A tyrosine in a loop between two helices is the landmark of this site on a helix-turn-helix protein from Sphingomonadaceae. The binder is a nanobody that reaches it with CDR3 and meets the neighbouring helices with CDR1 and CDR2. All structures and outcomes described here come from computation rather than measurement.

Target sequence: MDDVKVQVLPDGRVARADAAKFLGYQPKTLAEWHRLGKGPQSRMVGGRRFYHIDDLRTFAQGAAA

Starting nanobody, numbered sequentially along the chain: QVQLQESGGGLVQTGGSLRLSCKASGRDSSIILMAWSRQAPGKQREFVASIFSVLGLTYYSGSVKGRFTVSRDNAKETVYLQMNDLKPEDSAVYYCAAMAKPYSDPDGPPEKYWGRGTQVTVSS

A model of the two together, with the target as the first chain:
Amino acid sequence: MDDVKVQVLPDGRVARADAAKFLGYQPKTLAEWHRLGKGPQSRMVGGRRFYHIDDLRTFAQGAAA
Amino acid sequence: QVQLQESGGGLVQTGGSLRLSCKASGRDSSIILMAWSRQAPGKQREFVASIFSVLGLTYYSGSVKGRFTVSRDNAKETVYLQMNDLKPEDSAVYYCAAMAKPYSDPDGPPEKYWGRGTQVTVSS
């Protein structure tokens, strides 16, 4: 199971590529969800899109797209 | 389509332990997480615990944290809920759930599947 590596920063932030791996989707899928106003919550930090691990959990546990 | 079957429920005394199992079958989709919820008579179904396929991360409701442990046997597609130090308020039907990618739409949001439930009764 651990052949998939996902980096979670100490404060719980996860870059889009790692968020996609965590959920089992592609990064472009998360990008498209964001453009469409759906998917897990995210924010820009220093010009990069980050997700919080708690928001990924909330999305997966209660997803309605 | 995912099919879920719970087992291991029963009657136990306060302070006792039980271990629930949930086996997933009929899978055509990748499971993102499996979870346990419970519903006592006259109450809303509430989240108990979850375990994610990636990293094996676990999450617990405040009411069970420290007493319950969720784990997974990937070879058998089975998730367990070890319930220790049981209290009468833990009495409920326990449901297994899975969130999985849609088989026919790889870009679709996760779909939720429920088991039939297993009764846990904790006597005073």

The landmark is target Tyr25, flanked at the outset by the nanobody's Lys101 and Pro110 and hydrogen-bonded to the backbone of its Gly108. Nearby, CDR2 gathers Phe52, Val54 and Leu57 around target Phe22. Each round makes its swaps in the parent, the best design so far, and is judged against it. Swaps always belong to the nanobody.

With Ile32Tyr and Tyr59Asp in place, the nanobody is predicted to bind far worse. In the parent, Ile32 of CDR1 rests on target Leu23, and Tyr59 of CDR2 lies against target Arg57. The variant has no reliable pose, so its contacts are unknown. Aspartate might seem a natural partner for arginine, but it gives up the broad ring on which that side chain can lie. Either swap could be responsible, and neither is kept.

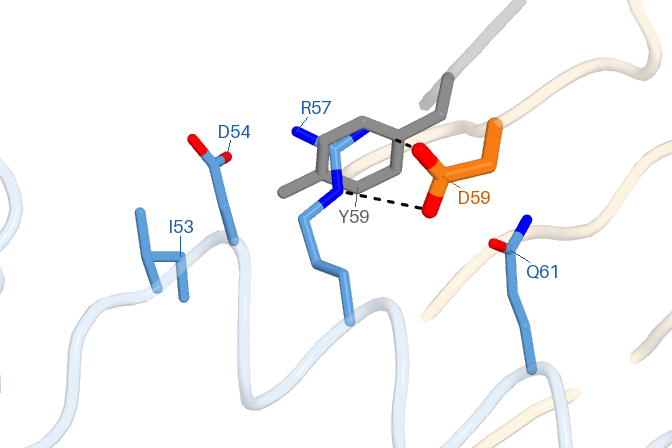
Tyr59Asp near target Ile53, Asp54, Arg57 and Gln61, with the old side chain gray, the new one orange and target residues blue. Only one of the repeated predictions is pictured each time, with dashes for its possible hydrogen bonds; some don't hold up in repeat predictions, and the text doesn't count them.

For Ser50Gly with Phe52Ile, the computed result is much weaker binding. The parent's Ser50 hydrogen-bonds to target Gln61, while Phe52 spans target Phe22, Arg57 and Ala60. Glycine has no hydroxyl, and isoleucine lacks the reach of a flat ring. Both losses may help explain why this variant cannot be placed with confidence.

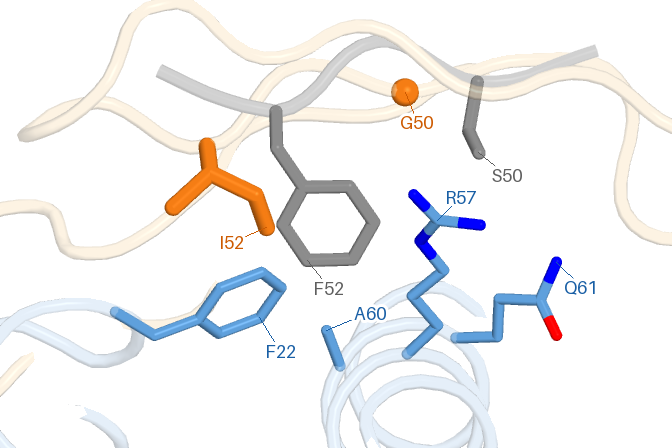
Phe52Ile and Ser50Gly beside target Phe22, Arg57, Ala60 and Gln61.

Checked in silico, Leu55Ser with Tyr59Pro looks like a downgrade. Leu55 normally gives target Val6 a nonpolar partner, a role that suits serine poorly. Proline removes the ring next to target Arg57 and also constrains the backbone. No dependable pose emerges to tell these effects apart, and the parent stands.

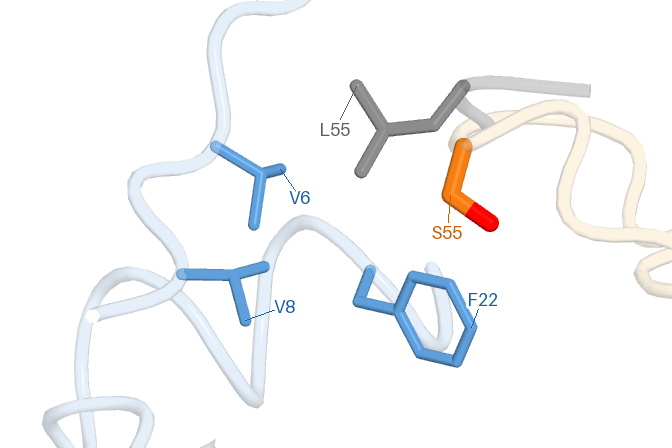
Leu55Ser, laid onto the parent's pose, with target Val6, Val8 and Phe22.

With Asp28Asn and Lys101Arg, predicted binding is far better. Position 28 in CDR1 makes no lasting target contact as either residue. Lys101 touches target Tyr25 and hydrogen-bonds to the backbone of Gly24. Arginine keeps both interactions, lies closer against Gly24 and adds a bond to the backbone of Leu23. Elsewhere, the nanobody's Leu55 picks up target Phe22.

A guanidinium group can donate hydrogen bonds in several directions, which suits the carbonyls exposed where a helix ends. Arginine is thus the likelier source of the gain, although it is not tested alone. Both swaps enter the parent.

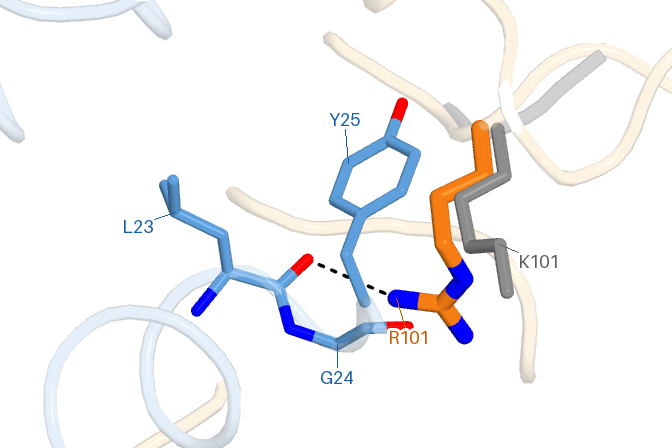
Lys101Arg at target Leu23, Gly24 and Tyr25.

The calculation for Ser50Phe with Pro106Phe gives far weaker binding. The serine's hydrogen bond to target Gln61 becomes impossible, and CDR3 loses a proline that only grazes target Tyr25 but may help shape the loop. Crowding by either new ring is conceivable, though the pose is too uncertain to show it.

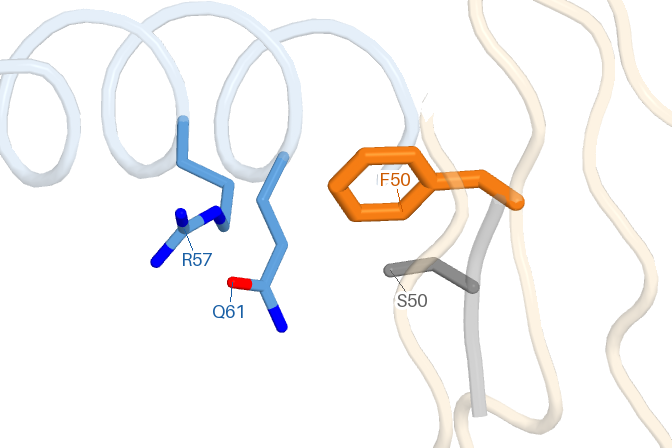
Ser50Phe next to target Arg57 and Gln61.

In simulation, Pro109Lys with Lys112Tyr appears to be a major step down. In the parent's CDR3, Pro109 brushes target Tyr25 and Trp33, and Lys112 rests against target Ala64. The swaps bring a charge toward aromatic rings and replace a flexible chain with a stiff, bulky one. With no credible pose for the variant, both remain only possible causes.

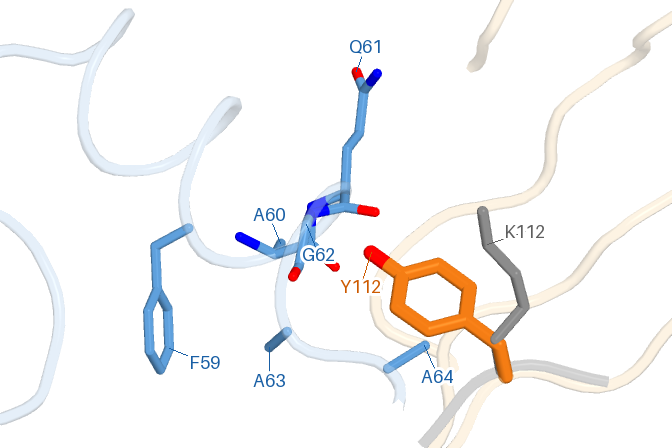
Lys112Tyr, superimposed on the parent's pose, beside the target stretch from Phe59 to Ala64.

Carrying Ile32Pro and Ser50Ala, the nanobody is expected to bind much less well. Proline may bend CDR1 away from target Leu23, which the isoleucine covers. Alanine, though close to serine in size, cannot hydrogen-bond to target Gln61. The model settles on no convincing arrangement, and the pair is dropped.

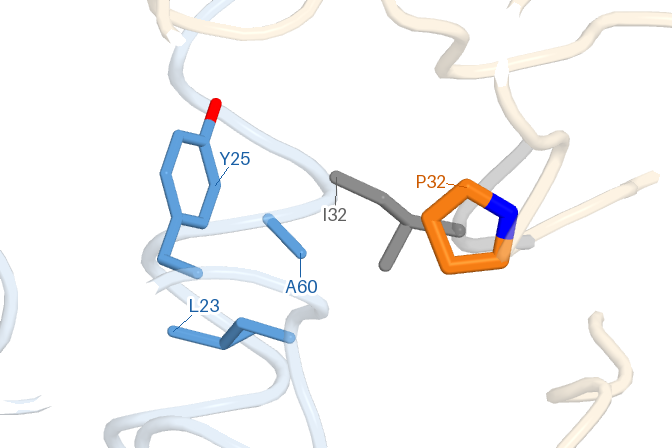
Ile32Pro, overlaid on the parent's pose, near target Leu23, Tyr25 and Ala60.

Computed binding is essentially unaltered by Met99Ile with Asp107Asn. In CDR3, Met99 lies along target Ala60, Gln61, Ala63 and Ala64, whereas isoleucine only skims Ala60. Asn107 reproduces the aspartate's contacts, touching and hydrogen-bonding to target Thr29 while its backbone bonds to Trp33. The nanobody's Val54 also gains target Val4. The Thr29 bond apparently needs no negative charge, and methionine's wider contact seems dispensable here. The parent is retained.

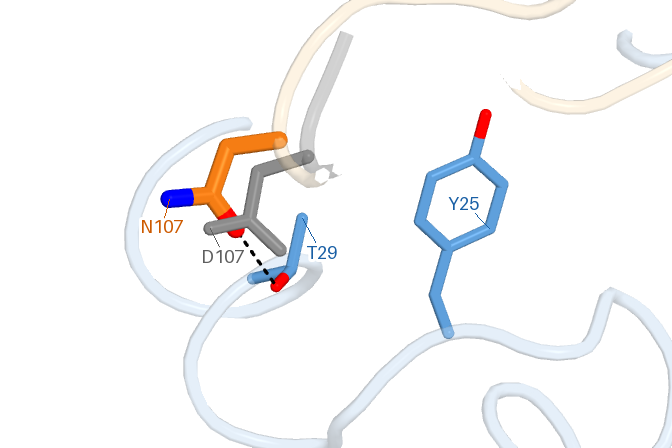
Asp107Asn with target Tyr25 and Thr29.

Modelling makes Leu33Ile with Ser50Arg a severe downgrade. The parent's Leu33, in CDR1, sits against target Ala60 and Gln61, and Ser50 bonds to that same glutamine. Isoleucine moves bulk toward the backbone, while arginine brings a long, positive side chain near target Arg57. The variant lacks a trustworthy pose. Every replacement of Ser50 so far has fared badly, which suggests a preference for serine, but each has come with a second swap.

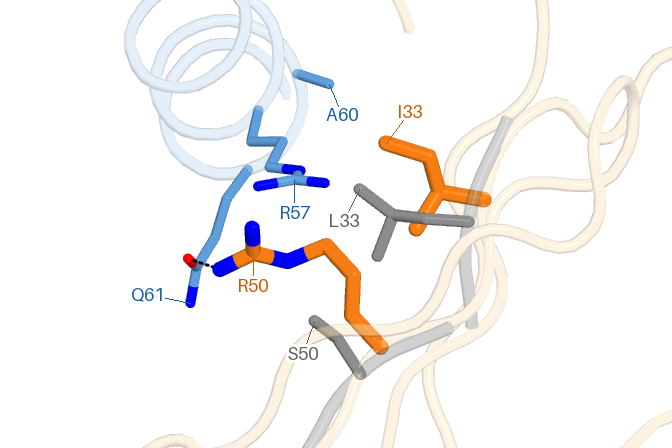
Leu33Ile and Ser50Arg facing target Arg57, Ala60 and Gln61.

With Val54Arg and Asp107Glu, the prediction is for far poorer binding. Valine nestles against target Phe22, but arginine makes only glancing contact with target Asp3, Val4, Lys21 and Gly24. Glu107 loses the hydrogen bonds to target Thr29 and Trp33, merely brushing them and Tyr25. The nanobody's Phe52 also leaves target Ala60.

Since asparagine preserves the bonds at position 107 and glutamate does not, length seems to matter more there than charge. The lost nonpolar contact at position 54 may be just as costly.

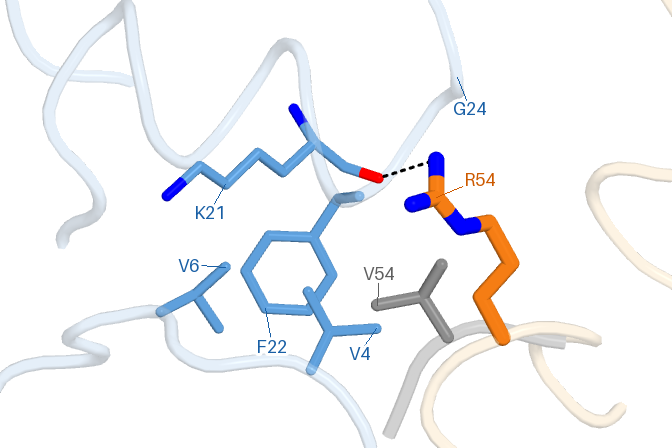
Val54Arg among target Val4, Val6, Lys21, Phe22 and Gly24.

For Arg101Trp with Pro109Phe, computation points to much weaker binding. Tryptophan cannot reproduce arginine's spread of hydrogen bonds to the backbone of target Leu23 and Gly24. Phenylalanine puts a large ring where proline lightly touches target Tyr25 and Trp33. No pose is secure enough to show whether that ring could fit.

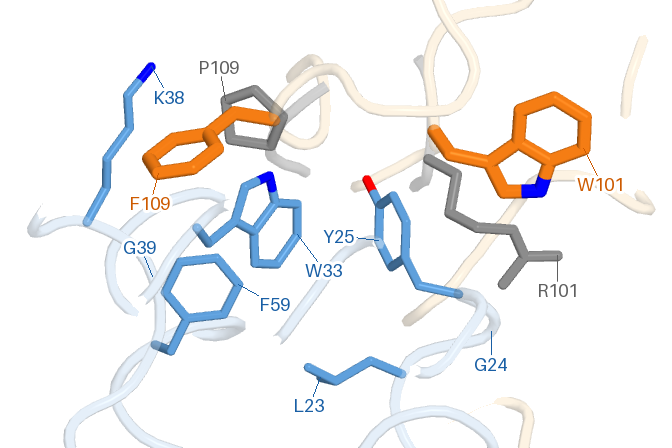
Arg101Trp and Pro109Phe with target Leu23, Gly24, Tyr25, Trp33 and Phe59.

Tested in silico, Ser53Arg with Pro109Leu looks like an upgrade. Ser53 in CDR2 hardly reaches target Asp2, whereas arginine forms a salt bridge with it. Leu109 turns proline's light touch into firm contact with target Trp33 and Phe59. A branched, nonpolar side chain plausibly suits these rings better than charged lysine or bulky phenylalanine, though those were tried with other partners. Either new interaction could supply the gain, and both swaps are carried forward.

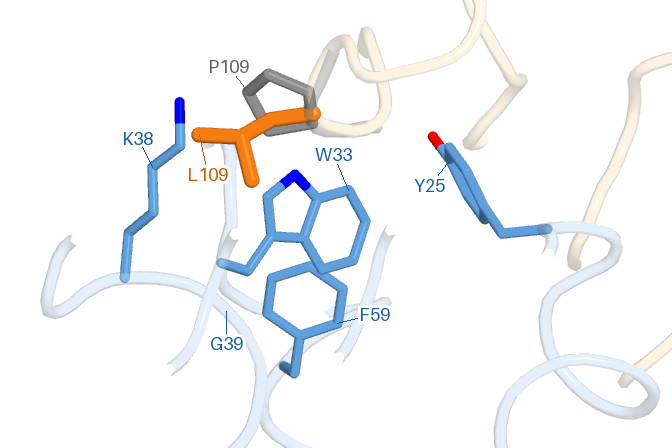
Pro109Leu beside target Tyr25, Trp33, Lys38, Gly39 and Phe59.

Once Leu33Phe and Gly108Ile are introduced, the nanobody is predicted to bind far worse. The contacts at the swapped positions do not explain it: Phe33 still meets target Ala60 and Gln61, and Ile108 keeps the backbone bond to Tyr25. Arg101, however, loses its bond to target Leu23 and its close fit against Gly24. Glycine allows backbone angles that isoleucine resists, so strain in CDR3 is one possibility.

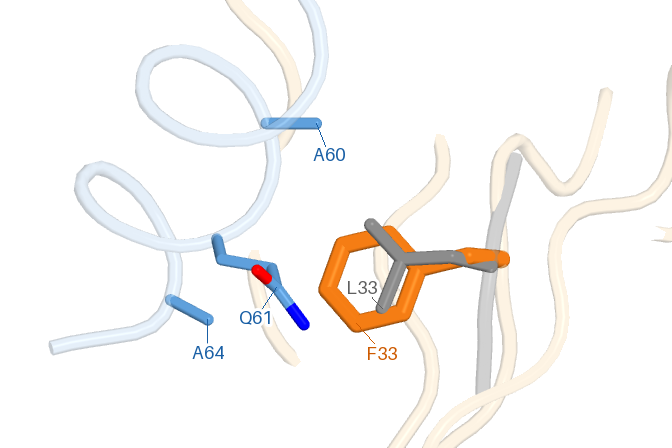
Leu33Phe near target Ala60, Gln61 and Ala64.

The computed effect of Ile32Phe with Met99Ile is tighter binding. Phe32 keeps the contact with target Leu23 and extends to Ala60. Ile99 touches Ala60, as methionine does in this parent. Around them the interface shifts: the nanobody's Phe52 trades target Ala60 for Leu56, Leu33 releases Ala60 and Gln61, and Lys112 settles against Gln61 and bonds to its backbone.

The ring may help by bridging nonpolar patches on separate helices. Met99Ile brought no net gain in its earlier pairing, which hints at Phe32 as the driver, but the swaps could also cooperate. Both join the parent.

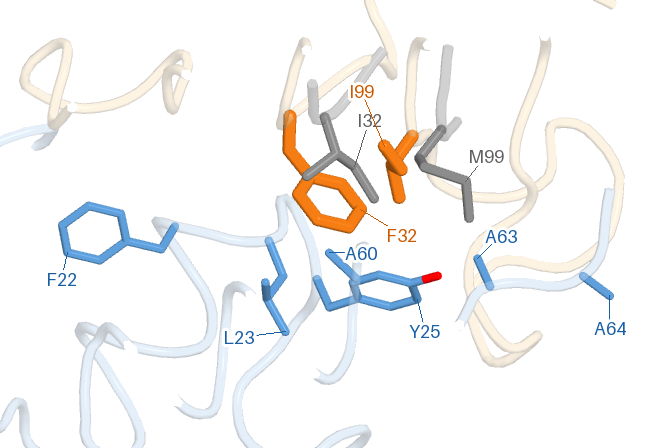
Ile32Phe and Met99Ile with target Phe22, Leu23, Tyr25, Ala60, Ala63 and Ala64.

On computational review, Phe32Trp with Ile99Leu is a steep downgrade. Both parent residues meet target Ala60, with Phe32 also covering Leu23. The replacements remain hydrophobic, yet the variant finds no well-defined pose. A larger ring or a shifted branch point may be too much for this shared space.

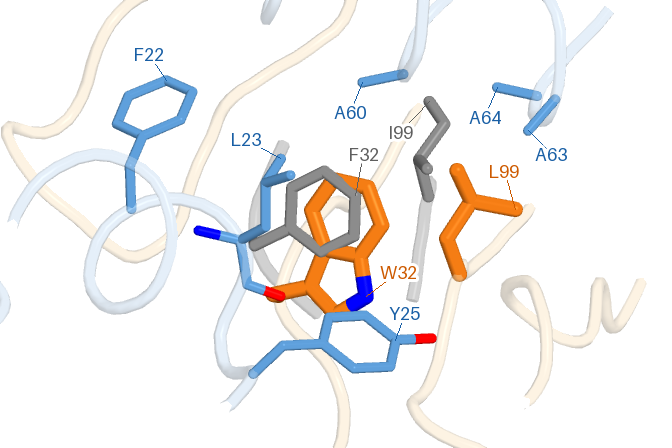
Phe32Trp and Ile99Leu around target Phe22, Leu23, Tyr25, Ala60, Ala63 and Ala64.

With Ile99Met and Lys112Arg, expected binding is far worse. Methionine only grazes target Ala60. Arg112 keeps the bond to the backbone of target Gln61, but loses lysine's close contact with Gln61 and Ala63 and the backbone-to-backbone bond with Ala64. The nanobody's Leu33 regains target Ala60 and Gln61, and Phe52 returns from Leu56 to Ala60. The preceding rearrangement is thus partly undone. Methionine served earlier parents well enough, so the cost may lie in arginine, or in methionine's fit beside Phe32.

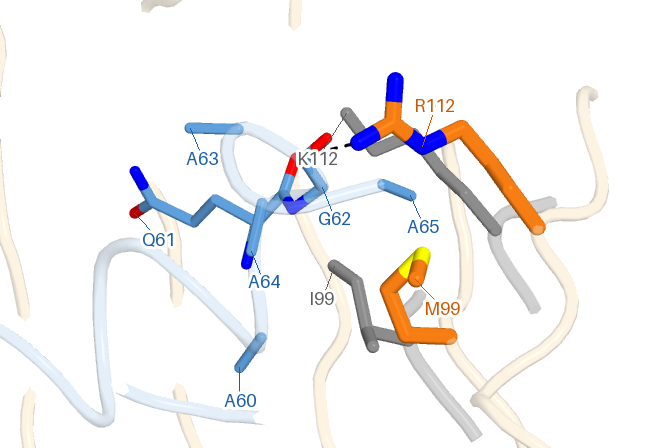
Lys112Arg and Ile99Met along the target stretch from Ala60 to Ala65.

The best design overall carries Asp28Asn, Ile32Phe, Ser53Arg, Met99Ile, Lys101Arg and Pro109Leu. It is predicted to bind far better than the starting nanobody, with a confidently modelled interface.

Final sequence: QVQLQESGGGLVQTGGSLRLSCKASGRNSSIFLMAWSRQAPGKQREFVASIFRVLGLTYYSGSVKGRFTVSRDNAKETVYLQMNDLKPEDSAVYYCAAIARPYSDPDGLPEKYWGRGTQVTVSS

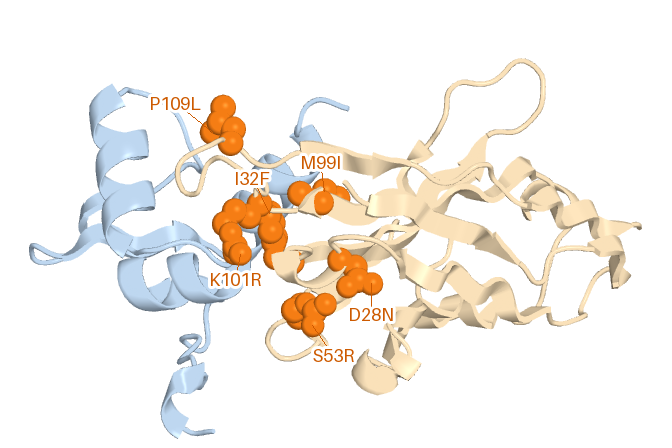
The whole final complex, with the target pale blue, the nanobody pale orange and side chains that differ from the start as orange spheres.

The predictions favor a binder that surrounds the target's Tyr25 loop with CDR3. Arg101 bonds to the backbone of target Gly24 and lies against Tyr25, Gly108 offers a backbone bond, and Pro110 meets Tyr25 and Phe59. Position 107 suits a short polar side chain, aspartate or apparently asparagine, for target Thr29. Position 109 suits leucine, which reaches target Trp33, Lys38 and Phe59.

Across the helices, the models favor nonpolar side chains of well-matched size. Phe32 and Ile99 share target Ala60, while Phe52, Val54 and Leu57 enclose Phe22. Leu55 covers target Val6, Tyr59 supports Arg57, and framework Phe47 meets Gln61. Lysine at 112 holds the target's tail from Gln61 to Ala64. The bonds from Ser50 to target Gln61, Arg53 to Asp2 and Arg101 to Leu23 are less certain supports, since they are not among the final model's steady contacts.

The predictions argue against replacing Ser50 or Tyr59, putting a charge at 54, lengthening 107, adding bulk at 108, or using tryptophan at 32 or 101. Because all swaps come in pairs, each of these cautions rests on a combination rather than an isolated change.